A glutamate on one helix of the target, an HMA domain-containing protein from Clostridiaceae, lies against an arginine and two phenylalanines of the starting nanobody. Nearby, the nanobody's CDR3 loop runs along the target's first strand. All structures here are modelled, and every effect on binding is judged from a computed interface rather than measured.

Target sequence: MKSSIKIIGMKTSEDIKKIKNAVASNTGVVACEINKEKGEVSIIYDDYFSKLDKIIDSIELLGYTVV

Starting nanobody, the first working design: EVQLQASGGGLVQAGGSLRLSCAASGRTFGLSRMAWFRQAPGKEREFVTAISWSDGSTSYTDSVKGRFTISRDNAKNTVYLEMNSLKPEDTAVYYCATHRYERDSEGNLIISEYYWGQGTQVTVSS

Computed backbone of the complex, before any changes:
């Protein structure tokens, strides 16, 4: 499964690191790429193990907003 | 199109309780995640809690764990937030939100529609 989501509040390289770590902590995530300029996160994951809802939860719990 | 109606806010003393409701109407089939956010005066909007339809799982921000409970009534397309042991720092406008997923032409799962309710004010006095 591939997903692309936009994030508000991702401004610094530390923000990118935190978001990548939170996404990668979800079981079944294979890859995570971030386009800082567009505020976009591209995720490859096995949807048997992870759902996009939970990946979004993990990002928003850090204080970023998914749109 | 989906409309979200948030209600149940009010003024309450510290230690008190409130129950918020977010009723969804319109094209409600296929909504996947219902969430509550809050925005205190002079602060950015923050995530509070969410409930996922796919497995019924919930998430809570740390400051509300053990005090707030999110639930859903499928027959009424309504999500509830029971707030107990309220503190002055819980004072905020509370918003509910939901979204819908869609596949784009490349097969990616994307968020295709966002819906935000109007806010309901919660004020907790000391």
């Amino acid at each position: 499964m591939k997903s692309s989501i936009k994030i508000i509040g991702m401004k610094t390289s530390e923000d990118i690191k935190k978001i990548k770590n939170a996404v990668a902590s979800n079981t079944g995530v294979v890859a995570c790429e971030i386009n800082k300029e567009k505020g976009e996160v591209s995720i490859i994951y096995d949807d048997y193990f992870s759902k996009l809802d939970k990946i979004i939860d993990s990002i928003e719990l850090l204080g970023y907003t998914v749109v | 199109e989906v409309q979200l109606q948030a209600s149940g806010g009010g003024l309450v003393q510290a230690g008190g309780s409130l129950r918020l409701s977010c009723a969804a109407s319109g094209r409600t089939f296929g909504l996947s995640r219902m969430a509550w956010f809050r925005q205190a005066p002079g602060k950015e909007r923050e995530f509070v809690t969410a409930i996922s339809w796919s497995d019924g799982s919930t998430s809570y921000t740390d400051s509300v764990k053990g005090r707030f409970t999110i639930s859903r009534d499928n027959a009424k397309n309504t999500v509830y937030l029971e707030m107990n042991s309220l503190k002055p720092e819980d004072t905020a406008v509370y918003y509910c939100a939901t979204h819908r997923y869609e596949r784009d032409s490349e097969g990616n799962l994307i968020i295709s529609e966002y819906y935000w309710g109007q806010g309901t004010q919660v004020t907790v006095s000391s």

Numbering is sequential along each chain rather than by an antibody scheme, and mutations are always in the nanobody.

What do Asn108Gln and Leu109Asn do in CDR3? Asn108 rests against target Lys2, while Leu109 makes backbone hydrogen bonds with target Lys2, Ser3 and Ser4 and touches target Leu52. The pair is predicted to weaken binding greatly. No reliable pose emerges; losing a hydrophobic anchor is one possible cause.

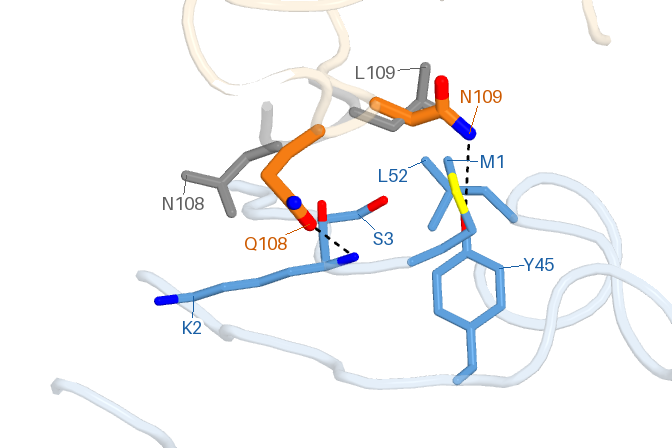
Leu109Asn and Asn108Gln near target Lys2, Ser3 and Leu52, with old side chains gray, new ones orange and target residues blue. The close-ups each come from a single predicted structure, whose polar contacts are dashed; a bond that most other predictions lack is treated as absent in the text.

How does Arg33Pro fare with Leu109Tyr? Arg33, in CDR1, forms salt bridges with target Asp57 and Glu60, and Leu109 holds the strand. This candidate is predicted to bind far worse. Its placement is uncertain. Proline cannot form salt bridges and tyrosine may be too bulky, so either could be responsible.

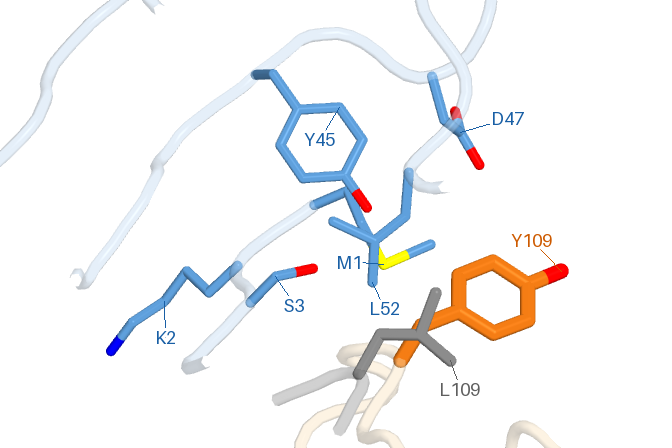
Leu109Tyr laid onto the earlier pose, near target Met1, Tyr45 and Leu52.

What follows from Tyr101Leu and Glu102Asp in CDR3? Tyr101 lies against target Leu52, Asp53 and Ile56 and hydrogen bonds to Asp53; Glu102 has no lasting contact. Predicted binding is essentially unchanged, so the working design stays. Leu101 touches only Leu52 and Asp102 nothing, suggesting that the tyrosine's hydrogen bonds are dispensable.

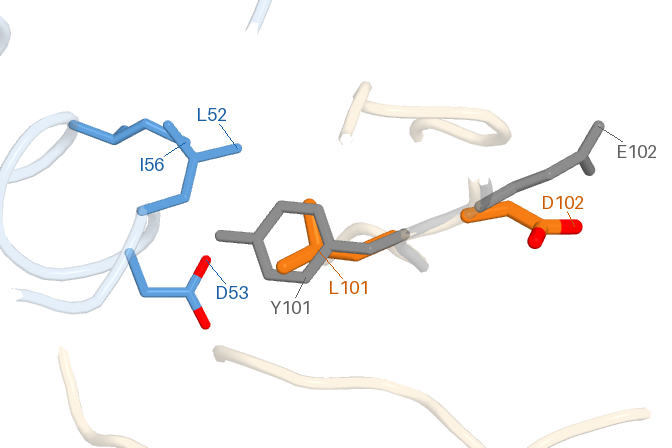
Tyr101Leu and Glu102Asp with target Leu52, Asp53 and Ile56.

What about Ser52Thr with Tyr114Lys? Ser52, in CDR2, hydrogen bonds to target Asp53, and Tyr114, in CDR3, grazes target Val66. Together they are predicted to strengthen binding, and both enter the working design. Lys114 forms a salt bridge with target Glu60 and hydrogen bonds to the Val66 backbone. Thr52 only brushes Asp53, which gains a hydrogen bond from nanobody His99. A positive charge beside the acidic helix plausibly helps, though neither mutation is tested alone.

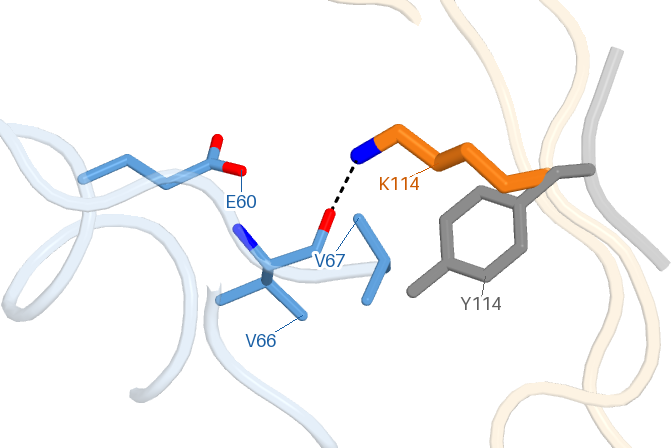
Tyr114Lys with target Glu60, Val66 and Val67.

How do Leu109Val and Ile110Trp affect the strand pairing? Leu109 bonds to the target strand and touches Leu52, while Ile110 rests on target Ser4. The candidate is predicted to bind worse. Val109 meets target Met1 but loses Leu52 and the backbone bond to Ser4, which Trp110 hardly reaches. The new shapes probably fit the strand less closely.

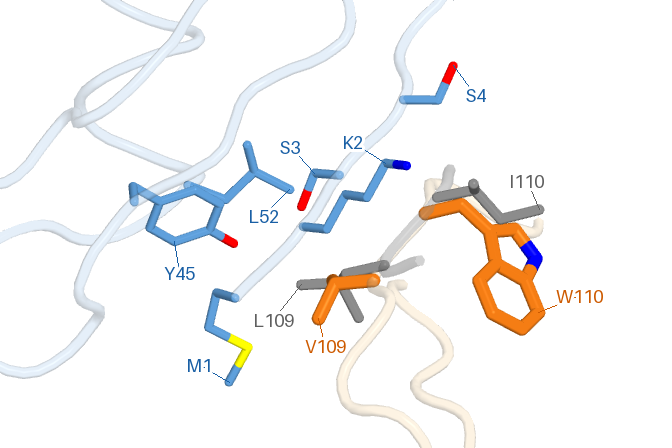
Leu109Val and Ile110Trp beside target Met1 to Ser4 and Leu52.

What happens with Ser59Asn and Leu109Ser? Ser59, in CDR2, hydrogen bonds to target Asp57, and Leu109 links the target's strand to its Leu52. Binding is predicted to weaken sharply. Asn59 keeps its bond and adds target Leu61, but Ser109 retains only the backbone pairing with Lys2, making it the likelier cause.

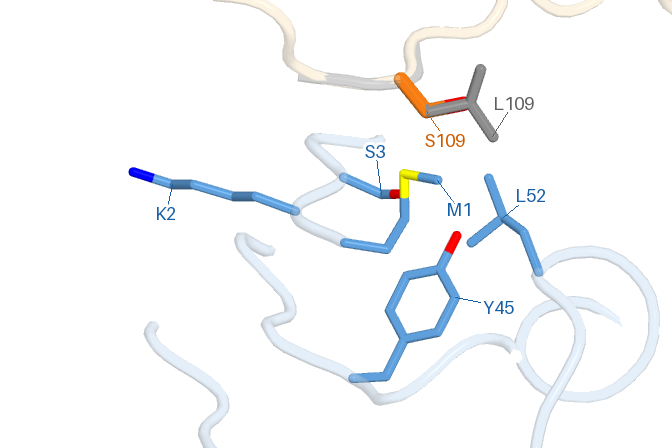
Leu109Ser near target Lys2, Ser3 and Leu52.

Do Leu31Ile in CDR1 and Glu106Tyr in CDR3 matter? Neither original residue steadily touches the target. The prediction is about level, and neither is kept. The replacements also stay clear, which may explain the indifference, although nanobody His99 trades its bond to target Asp53 for contact with Ile56.

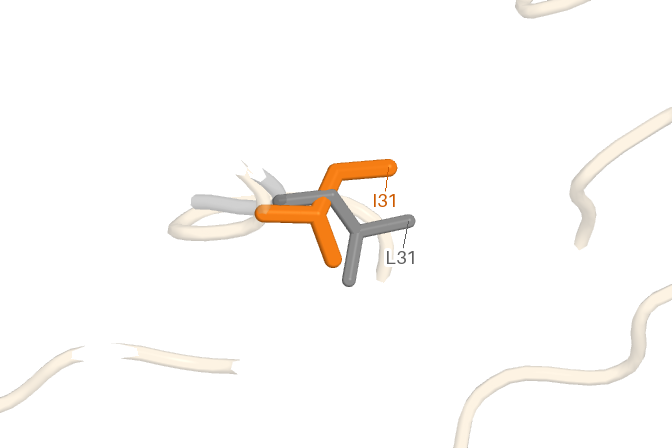
Leu31Ile, with no target residue close enough to draw.

What comes of Arg33Leu with Ser59Asp? Arg33 pairs with target Asp57 and Glu60, and Ser59 also bonds to Asp57. A much weaker interaction is predicted. No dependable pose is found. Removing a positive charge while adding a negative one probably clashes with this acidic surface.

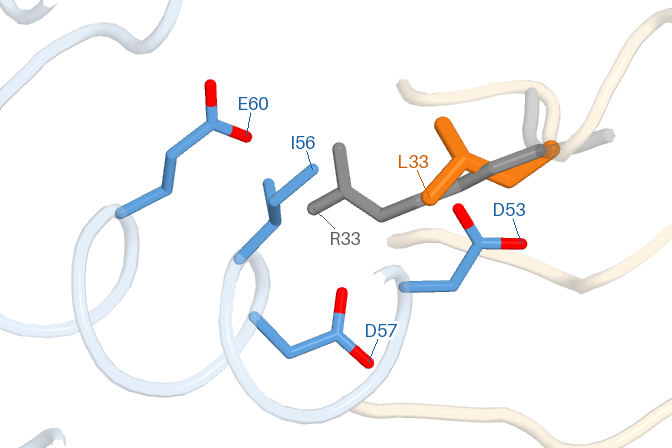
Arg33Leu laid onto the earlier pose, near target Asp53, Asp57 and Glu60.

How do Thr52Ser and Leu109Pro compare with the working design? Thr52 skims target Asp53, while Leu109 pairs with the strand. They are predicted to weaken binding. Ser52 still skims Asp53. Pro109 touches target Met1 and Phe49 and keeps the bond to Ser3, but loses those to Lys2 and Ser4, perhaps partly because proline has no backbone NH to donate.

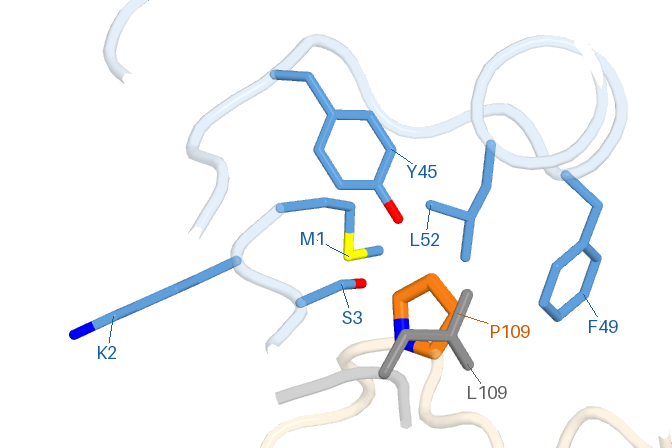
Leu109Pro near target Met1, Ser3 and Phe49.

What if Tyr101Leu comes with Trp53Leu in CDR2? Nanobody Trp53 has no stable contact, and Tyr101 still meets target Leu52, Asp53 and Ile56. This candidate is predicted to bind better and becomes the working design. Leu101 touches Leu52, Leu53 stays clear, and nanobody Ile111 now settles against target Ile56. Hydrophobic packing may improve, but Tyr101Leu appeared earlier in a neutral pair, so it cannot take sole credit.

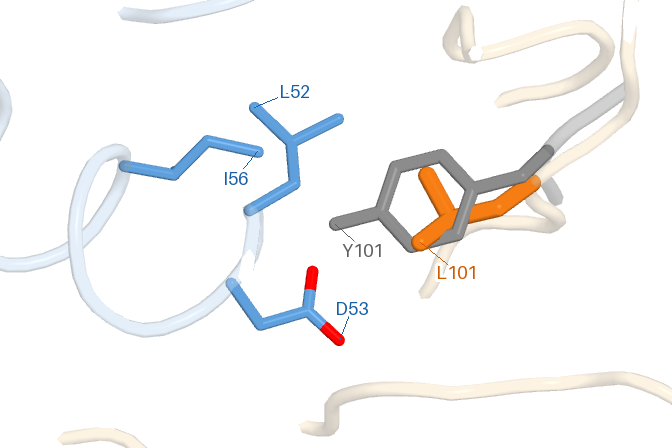
Tyr101Leu with target Leu52, Asp53 and Ile56.

Where do Thr52Ser and Leu109Gly lead? Thr52 lightly touches target Asp53 and Lys54, and Leu109 contacts the strand and Leu52. The result is predicted to bind much worse. Ser52 loses contact, and Gly109 keeps its bonds to Lys2 and Ser3 but loses Ser4 and Leu52. New links from nanobody Asp55 and Ser57 to target Lys54 apparently cannot compensate.

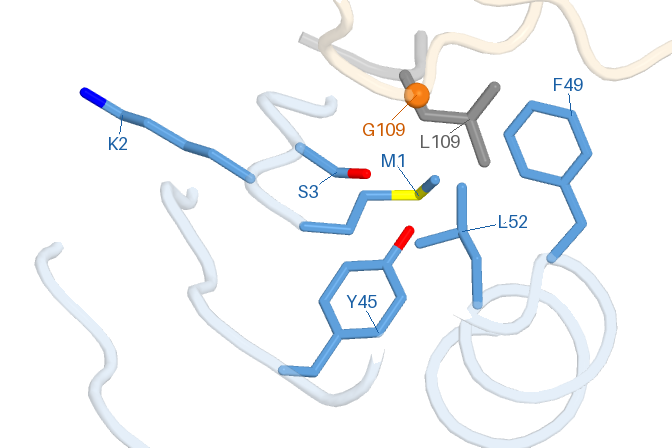
Leu109Gly near target Lys2, Ser3, Phe49 and Leu52.

What is the effect of Gly30Asn in CDR1 and Arg100Ser in CDR3? Neither position holds a steady target contact. The mutations are predicted to weaken binding. Their replacements make none either, so contacts leave this unexplained; loop shape or the lost positive charge might matter.

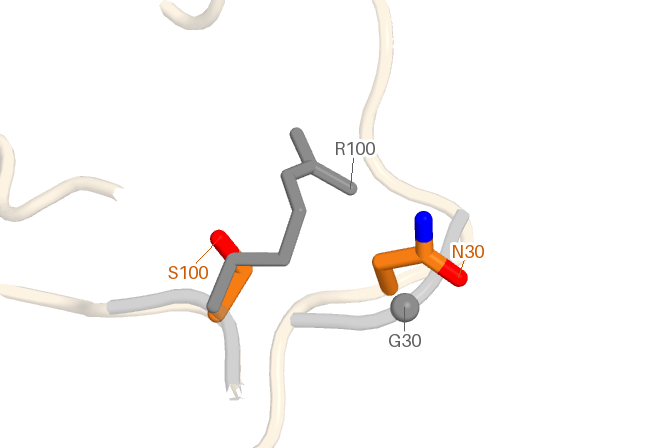
Gly30Asn and Arg100Ser, with no target residue close enough to draw.

How does Leu109Gly behave alongside Glu106Tyr? Glu106 is clear of the target, while Leu109 offers both backbone bonds and a side chain against target Leu52. Predicted binding is far worse. Tyr106 stays clear, and Gly109 keeps its bonds to Lys2, Ser3 and Ser4 but loses Leu52. Since Glu106Tyr was part of a neutral pair, the missing leucine side chain is the probable cause.

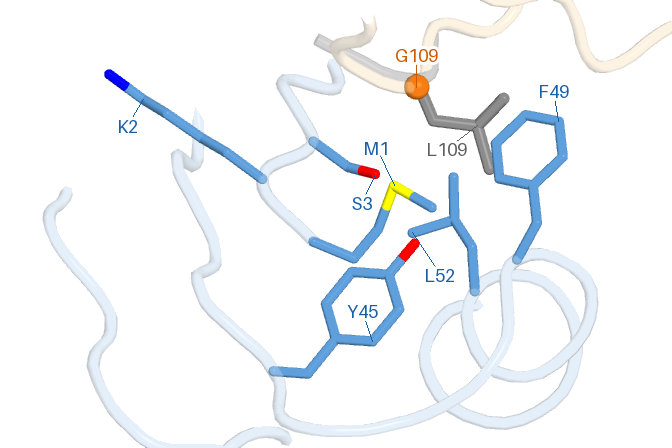
Leu109Gly beside target Met1, Lys2, Ser3 and Leu52.

And Leu109Pro with Glu102Asp? Leu109 pairs with the target strand, and Glu102 lacks a regular partner. This candidate is predicted to bind worse. Asp102 remains free. Pro109 reaches target Met1 and Leu52 but keeps only the bond to Ser3, suggesting that hydrophobic contact cannot replace full strand pairing.

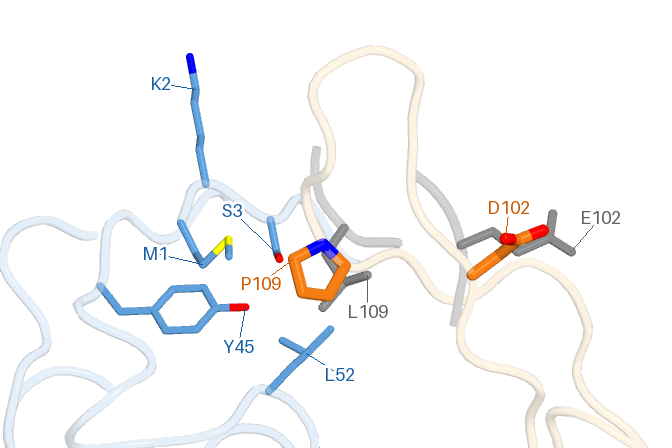
Leu109Pro and Glu102Asp with target Met1, Ser3 and Leu52.

What do Arg33Asn and Leu109Asn bring? Arg33 bridges target Asp57 and Glu60, and Leu109 sits between the strand and target Leu52. They are predicted to weaken binding severely. Asn33 manages a hydrogen bond to Asp57, and nanobody Phe37 leaves Glu60. Asn109 still touches Leu52 and bonds to target Tyr45, but loses Ser4. Lost charge and a polar group in a greasy spot may both contribute.

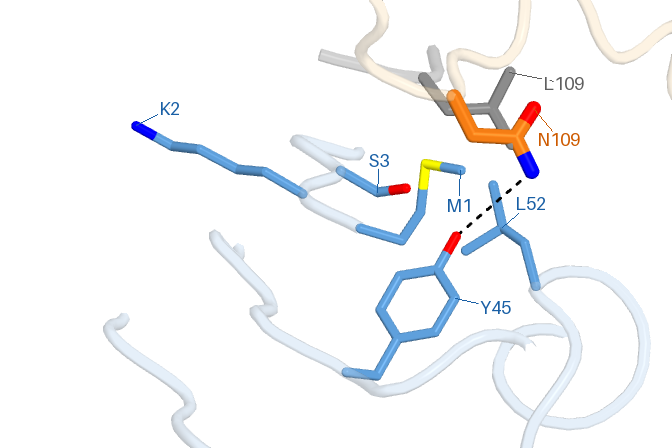
Leu109Asn near target Met1, Tyr45 and Leu52.

How does Ser59Arg fare with Leu101Ser? Ser59 hydrogen bonds to target Asp57, and Leu101 leans on target Leu52. The pair is predicted to bind worse. Arg59 forms a salt bridge with Asp57 and touches target Leu61, while Ser101 scarcely reaches Leu52. The lost hydrophobic contact may outweigh the added charge, or arginine may fit poorly.

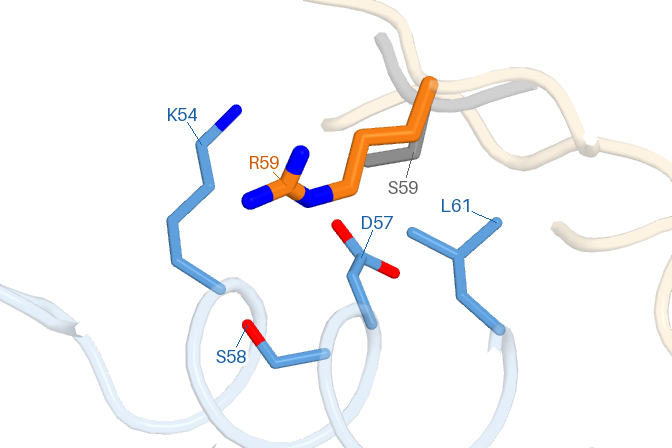
Ser59Arg with target Lys54, Asp57 and Leu61.

The best design overall carries Ser52Thr, Trp53Leu, Tyr101Leu and Tyr114Lys. It is predicted to bind far better than the start, with moderate confidence in its modelled interface.

Final sequence: EVQLQASGGGLVQAGGSLRLSCAASGRTFGLSRMAWFRQAPGKEREFVTAITLSDGSTSYTDSVKGRFTISRDNAKNTVYLEMNSLKPEDTAVYYCATHRLERDSEGNLIISEKYWGQGTQVTVSS

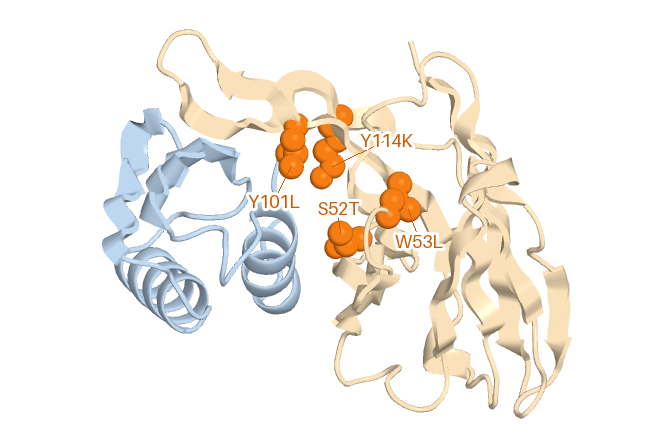
The final complex, target pale blue and nanobody pale orange, with side chains that differ from the start as orange spheres.

Against this target, the predictions favor positive side chains facing the acidic helix: nanobody Arg33 for target Asp57 and Glu60, and Lys114 for Glu60. Nanobody Ser59 bonds to Asp57, Ser32 and His99 bond to Asp53, and framework Phe37 and Phe47 cover Glu60, with Phe47 also reaching Leu61.

They also favor hydrophobic side chains at nanobody positions 101 and 109 against target Leu52, and at 111 against Ile56. Leucine suits 109 because it appears to combine packing with backbone bonds to target Lys2, Ser3 and Ser4. Every candidate replacing Leu109 or Arg33 is predicted to bind worse, though each carries a second mutation. The choices to avoid are tiny, polar, bulky or backbone-restricting replacements at 109, loss of the charge at 33, and probably serine at 101 or an acid facing target Asp57.